Notes on a minibinder for an SDR family oxidoreductase

Target, an SDR family oxidoreductase from Actinomycetes (possibly one domain of it): MARPTSLADATDEDLERHFAINTRPVFRALKEAALHMRHGGRVVVISSGATVVAHPGAGLYAAGKAAAEQLARAATHELGPRGITVNSVLPGATRTDALQAQMPADVAASIRSQTPLGRLGEPADIASVVAFLVSDEGAWINGQSIHASGGLF
Starting binder, a minibinder of 68 residues: MSEKYYVLKMKIFFIKDKEKKVPYILIDVEILAKDEEDAIRKGFDIISKKLRERGISIDEVEAKAYPV

Co-folded model of the target and the binder:
Amino acid sequence: MARPTSLADATDEDLERHFAINTRPVFRALKEAALHMRHGGRVVVISSGATVVAHPGAGLYAAGKAAAEQLARAATHELGPRGITVNSVLPGATRTDALQAQMPADVAASIRSQTPLGRLGEPADIASVVAFLVSDEGAWINGQSIHASGGLF
Amino acid sequence: MSEKYYVLKMKIFFIKDKEKKVPYILIDVEILAKDEEDAIRKGFDIISKKLRERGISIDEVEAKAYPV
């Protein structure tokens, strides 16, 4: 999933796979919300900094995530009359088991030095933003793509 | 047992003003885990802790995880 693929080497199957994994589930969730979600509901979509900062080989992944972000943004106008908010959270580089296993130590150090807050994010940093958005205190935040990146982007 | 990537999808239903099956959140994340049950447990533990800290009571969770 995180394997870089240049546009020259990418196939239609690669494009379809990224959309099937990163776009279709969000579309289905938003459709379900449109049909069935009660008043005062919340939708939070996890996107990626790849939709803000371009990287070689990440174009198909980023495109799938960006499509999901735009679907979420559009849904705000359809779901708003029911008091439902729809937001996307764009994590920065976070310390997950997957990132630790795949990220060389010098890459991790570079990300920490480029991040204004001086560290990799933790899964809990993202979960805190999600928890706030779904609470009553988050009710006025709607249709936003929120960068939870420590300032990396 | 070695770990691999899972795509974890969760719907979390709240209890609000003693009313059940109220609005839910949809979470779609990648997580490194030993199997589907491990992926669900890890993801749920993190988010449930943060929801509890804000006084948000969980009514019901629907979760699935798919290997990548």

Enzymes of this family use a nicotinamide cofactor to oxidize or reduce their substrates. The site is a mostly greasy surface with charges around it. The target's A29, V44 and I46 line one part, and P123, A124, A127, V130, A131 and V134 line another. Among the charged residues are the target's E32, R38, R42, K65 and E137. The binder lays two strands and a helix here. Its strand residue L26 sits on the target's A29, its helix residue L51 sits on A131, and its K11 and R54 form salt bridges with E32 and E137. Every structure and every verdict on binding below is computed from a model; none is measured.

The first mutant carries one substitution, Y24I, in the binder's second strand, where Y24 rests on the target's M37. Predicted binding is improved, and Y24I joins the running best. I24 still meets M37, and its backbone now pairs with that of the target's R42. A compact aliphatic side chain probably suits M37 at least as well as a large aromatic ring.

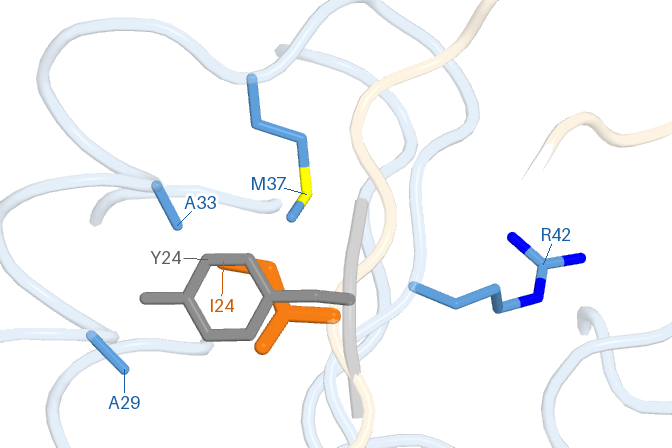
Y24I in orange over the old gray tyrosine, with the target's A29, A33, M37 and R42 in blue; the old binder is laid onto the new pose. Only one of the repeated predictions is pictured each time, with dashes for its possible hydrogen bonds; the description keeps to bonds found in a majority of the models.

Next comes K50Y, in the binder's helix. K50 lies along the target's A124, A127 and S128 and hydrogen-bonds to S128. Computed binding goes down, so K50 stays. Y50 covers P123, A124 and A127 but loses S128, while the neighboring I47 and L51 give up contacts of their own. The ring is probably too bulky for this close helix packing.

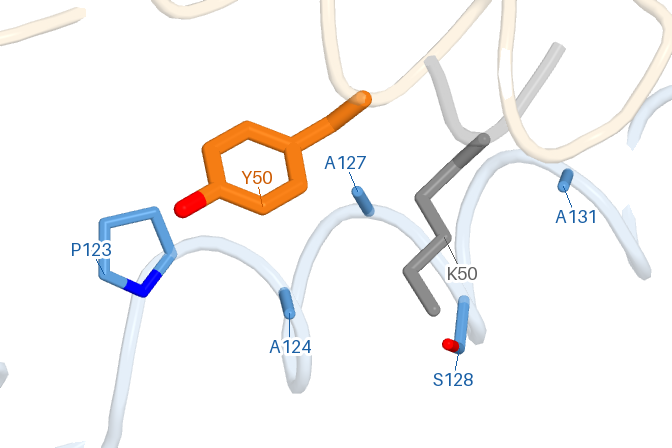
K50Y beside the target's P123, A124, A127, S128 and A131.

R54L changes a residue one helical turn along. R54 packs against the target's A131 and F132 and makes a salt bridge with E137. The substitution is predicted to be severely damaging, and the running best is unchanged. L54 has no reliably modeled position, so its contacts explain little, but leucine cannot answer the charge of E137, which is the likely cost.

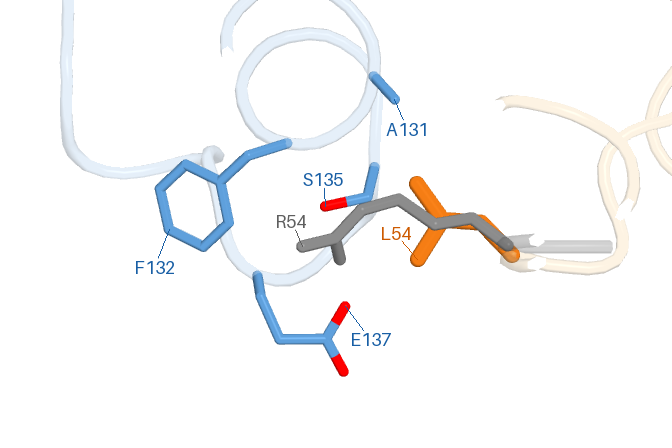
R54L near the target's A131, F132, S135 and E137.

P23A returns to the second strand, where P23 touches the target's R42. This mutant is favored by the calculation and becomes the running best. A23 keeps the touch on R42, and the backbone of the adjacent V22 now bonds with that of R42. The binder's K11 loses its salt bridge with E32, so the gain is not free. Losing the rigid proline ring may let the strand settle better.

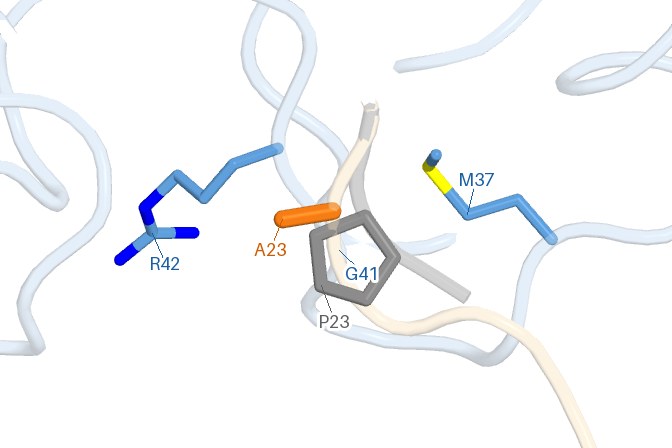
P23A with the target's M37, G41 and R42.

Two substitutions arrive together in the same strand, A23Y and I25K. A23 touches the target's R42, while I25 is buried against V130 and V134. Computed binding drops steeply, and neither is kept. Y23 moves to M37, K25 finds only faint contact near A29 and V44, and the whole pose shifts. Putting a charged lysine in place of a greasy contact is a plausible cause, but the pair cannot be separated.

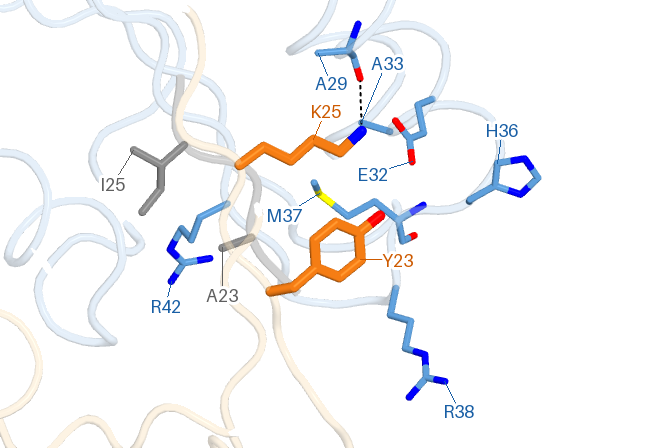
A23Y and I25K, with the target's A29, E32, A33, H36, M37, R38 and R42.

L51N tests the helix residue that sits on the target's A131. The calculation strongly disfavors it, and L51 remains. N51 cannot be placed with confidence, so the model shows no replacement contact. A polar amide is probably a poor partner for this greasy patch.

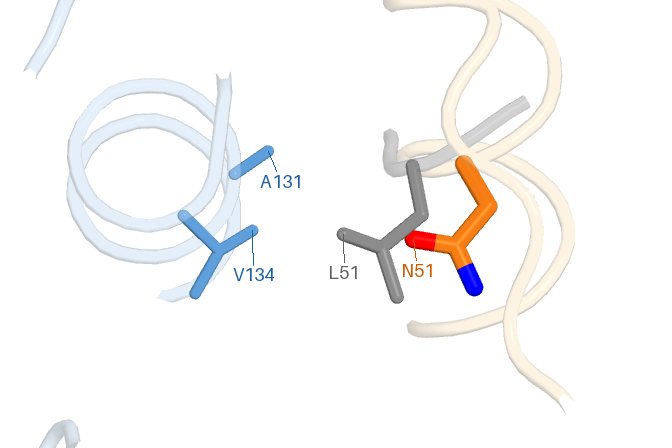
L51N laid onto the earlier design's pose, with the target's A131 and V134.

The next mutant pairs A23F with V68L. A23 touches the target's R42, and V68, near the binder's C-terminus, touches T96. Predicted binding is reduced, and both substitutions are dropped. F23 reaches G41 as well as R42, yet the V22 backbone bond to R42 disappears and L26 no longer meets A29. L68 moves to the target's A2. A bulky ring at 23 may disturb the strand, though V68L could share the blame.

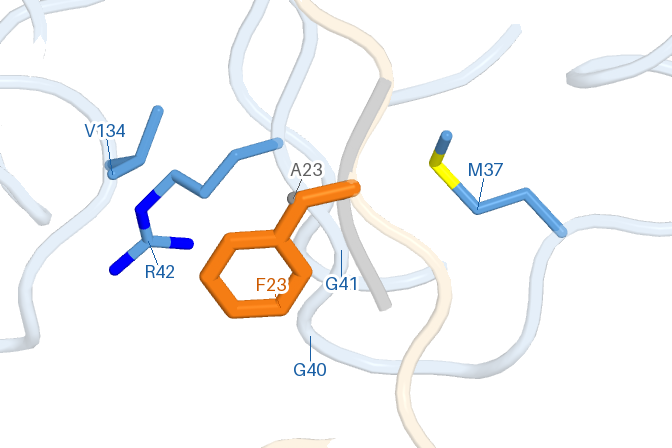
A23F among the target's M37, G40, G41, R42 and V134.

L26M and I46Y are made together. L26 fills a pocket of the target's V26, A29 and V45, with its backbone paired to V44 and I46; the binder's own I46 sits on P123 and A124. The pair is disfavored by the calculation and goes no further. M26 keeps the backbone pairing and A29 but trades V26 and V45 for P25, and Y46 keeps only P123. Both new side chains seem to fit less snugly, and nothing here says which one matters more.

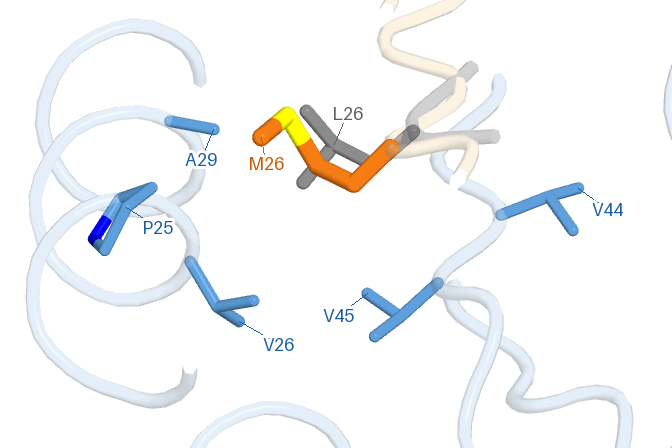
L26M with the target's P25, V26, A29, V44 and V45.

L51K revisits the leucine on the target's A131, this time with a long, charged side chain. Computed binding again goes down by a large margin, and L51 stays. K51, like N51, has no dependable position in the model. The shared feature is polarity, which probably does not suit the greasy surface here.

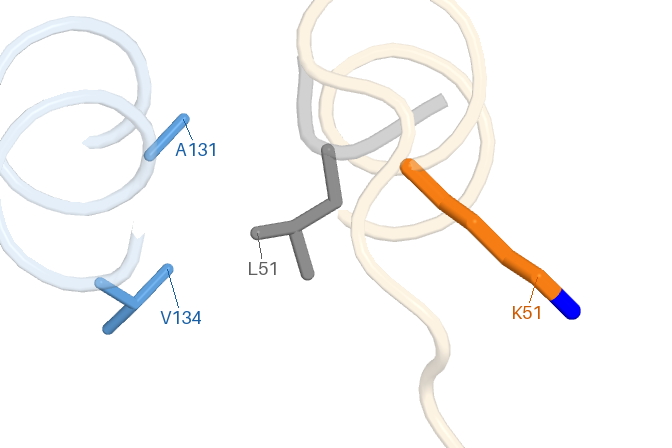
L51K laid onto the earlier design's pose, beside the target's A131 and V134.

K50A and I56V trim two side chains at once. K50 packs on the target's A127 and S128 and hydrogen-bonds to S128; I56, in the loop after the helix, touches V134 and S135. Predicted binding is reduced, and both originals remain. A50 reaches only A127, and V56 barely grazes V134. Lost contact area is the simple reading, without a way to divide it between the two.

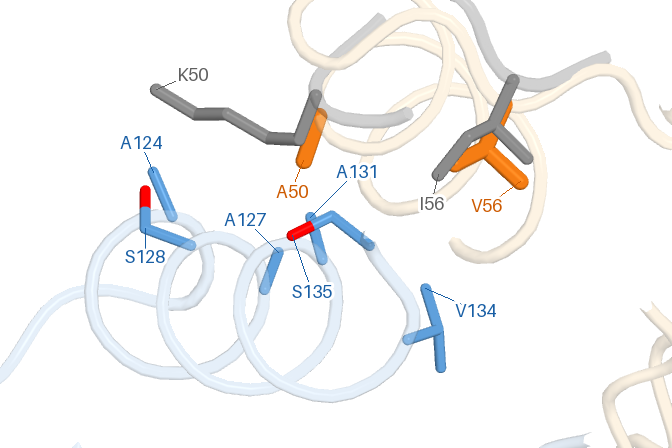
K50A and I56V with the target's A124, A127, S128, A131, V134 and S135.

V7R and I46V come as a pair. V7, in the first strand, makes no steady contact with the target, while the binder's I46 rests on P123 and A124. Computed binding goes up, and the running best takes on both. R7 hydrogen-bonds to the target's N22, although it also lies near the like charge of K65. V46 keeps both of the isoleucine's contacts, and K11 regains its salt bridge with E32. The added polar contacts may help, but the credit cannot be assigned.

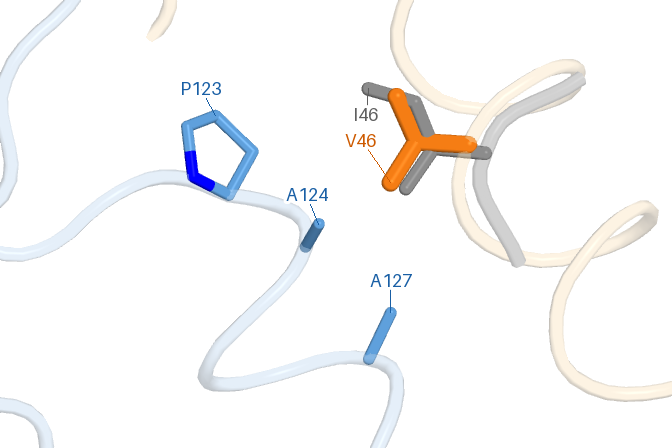
I46V against the target's P123, A124 and A127.

I56M and Y66R follow. I56 touches the target's S135, and Y66, in the third strand, touches M1. Predicted binding is essentially unchanged, so neither is carried forward. M56 covers V134 and S135, while R66 only brushes M1. One contact grows and another shrinks, which may be why the pair is merely tolerated.

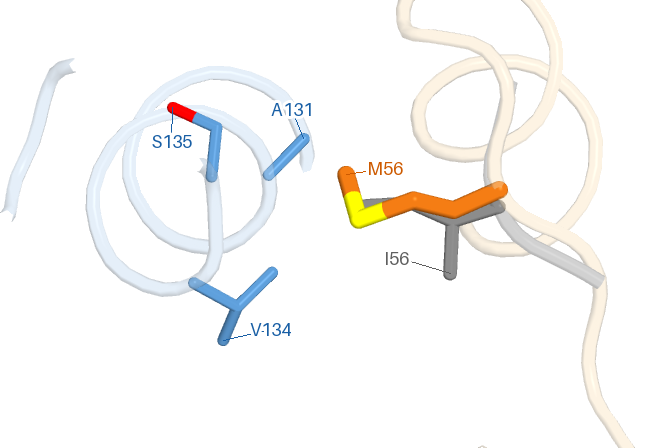
I56M near the target's A131, V134 and S135.

F14I and E30P are tried together. F14, in the first strand, packs on the target's V134; E30, at the far end of the second, barely reaches T94 and T96. The pair is predicted to be advantageous and enters the running best. I14 nearly lets go of V134, but L51 now reaches it. P30 packs on T96 and D97, and its backbone bonds to T96. K50 loses its bond to S128, so that bond is not essential to every gain. Removing a negative charge near D97 may help, but F14I was not tested apart.

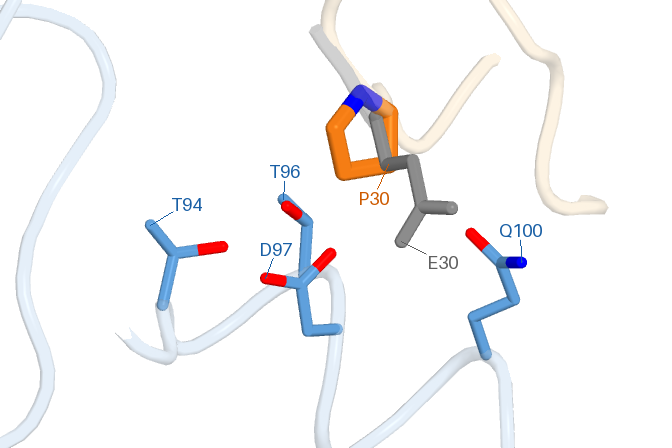
E30P with the target's T94, T96, D97 and Q100.

K9R and V68P come next. The side chain of K9 hydrogen-bonds to the backbone of the target's I21, and V68 touches Q100. Computed binding stays level, and both are left out. R9 keeps the bond and also packs on I21, whereas P68 has no steady contact. Swapping one positive side chain for another probably changes little.

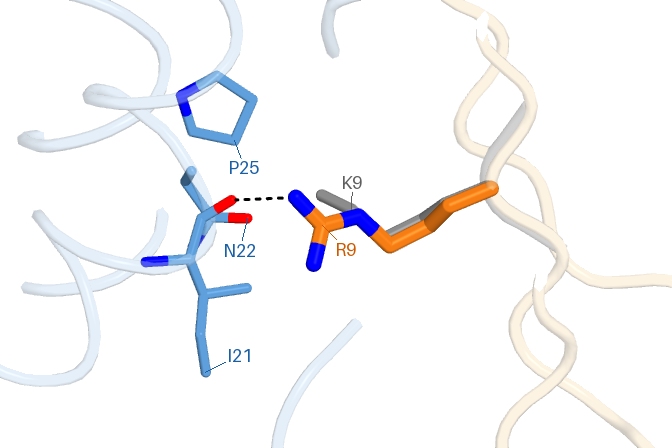
K9R beside the target's I21, N22 and P25.

F13Y and K21I change neighboring strands. F13 makes no steady contact with the target, while K21 forms a salt bridge with E32 and pairs its backbone with R38. Predicted binding is improved, and both are kept. Y13 now packs on E32 and hydrogen-bonds to it, while I21 rests on M37 and keeps the pairing with R38. The tyrosine's hydroxyl may make up for the lost salt bridge, but the two effects are not separated.

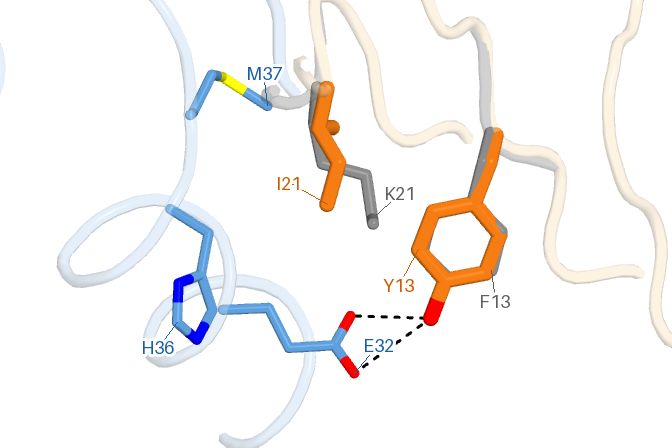
F13Y and K21I around the target's E32, H36 and M37.

D28I and R54T are made together. D28 forms a salt bridge with the target's K65, and R54 holds A131, F132 and E137 as before. Computed binding falls heavily, and both are rejected. I28 packs on I21 and P25, with a backbone bond to K65, but T54 scarcely touches A131. Two salt bridges vanish at once, the likely reason, and the share due to each is unknown.

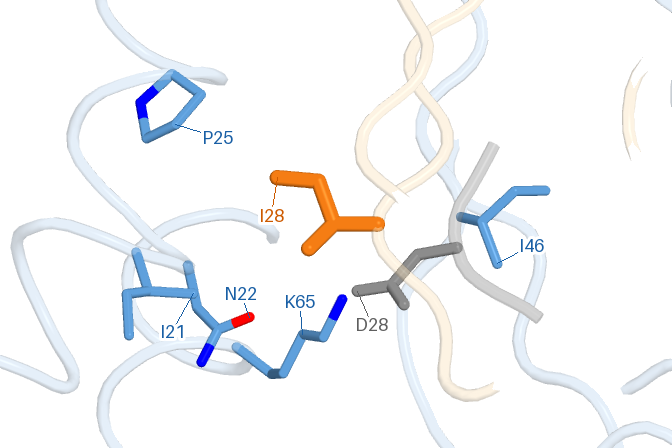
D28I near the target's I21, N22, P25, I46 and K65.

The overall best is therefore the running best with F13Y and K21I added. It also carries Y24I, P23A, V7R, I46V, F14I and E30P, and is predicted to bind far better than the start.
Final binder: MSEKYYRLKMKIYIIKDKEKIVAIILIDVPILAKDEEDAIRKGFDVISKKLRERGISIDEVEAKAYPV

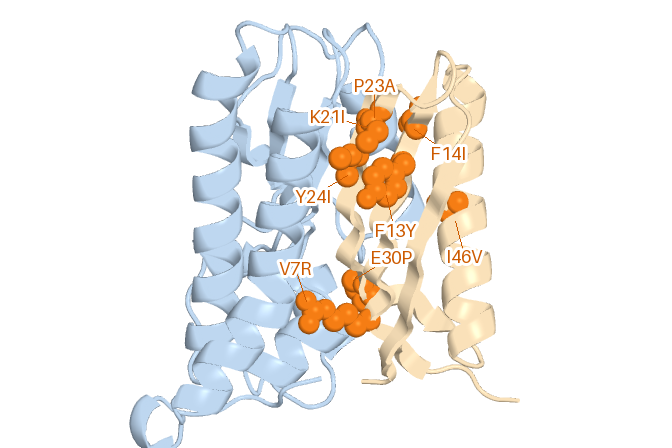
The whole final complex, target pale blue and binder pale orange, with the side chains that differ from the start as orange spheres.

What the predictions favor is a greasy core with well-placed charges around it. The firmest lessons are in the helix. Position 51 wants a greasy side chain against A131 and V134, since asparagine and lysine each fail badly alone. Position 54 wants arginine, which meets both the greasy A131 and F132 and the acidic E137; leucine alone fails badly, and threonine fails in company. Position 50 favors lysine over tyrosine, and probably over alanine. Position 46 appears to suit a modest aliphatic such as valine, with tyrosine doubtful.

In the second strand, position 24 favors isoleucine over tyrosine, and position 23 favors alanine over proline. Large rings at 23 appear only in losing pairs, so they are best avoided, with some doubt. Leucine at 26 and isoleucine at 25 fill greasy contacts, and their replacements also lose only in company. Near the edges, K11 and Y13 face E32, and D28 faces K65; an acid there looks worth keeping, though its loss was tested only alongside that of R54. Proline at 30 and arginine at 7 belong to winning pairs, so their own worth is unproven. Positions 9, 56, 66 and 68 tolerate some change. Above all, avoid polar groups on the alanine-rich surface and avoid leaving E137 without a positive partner.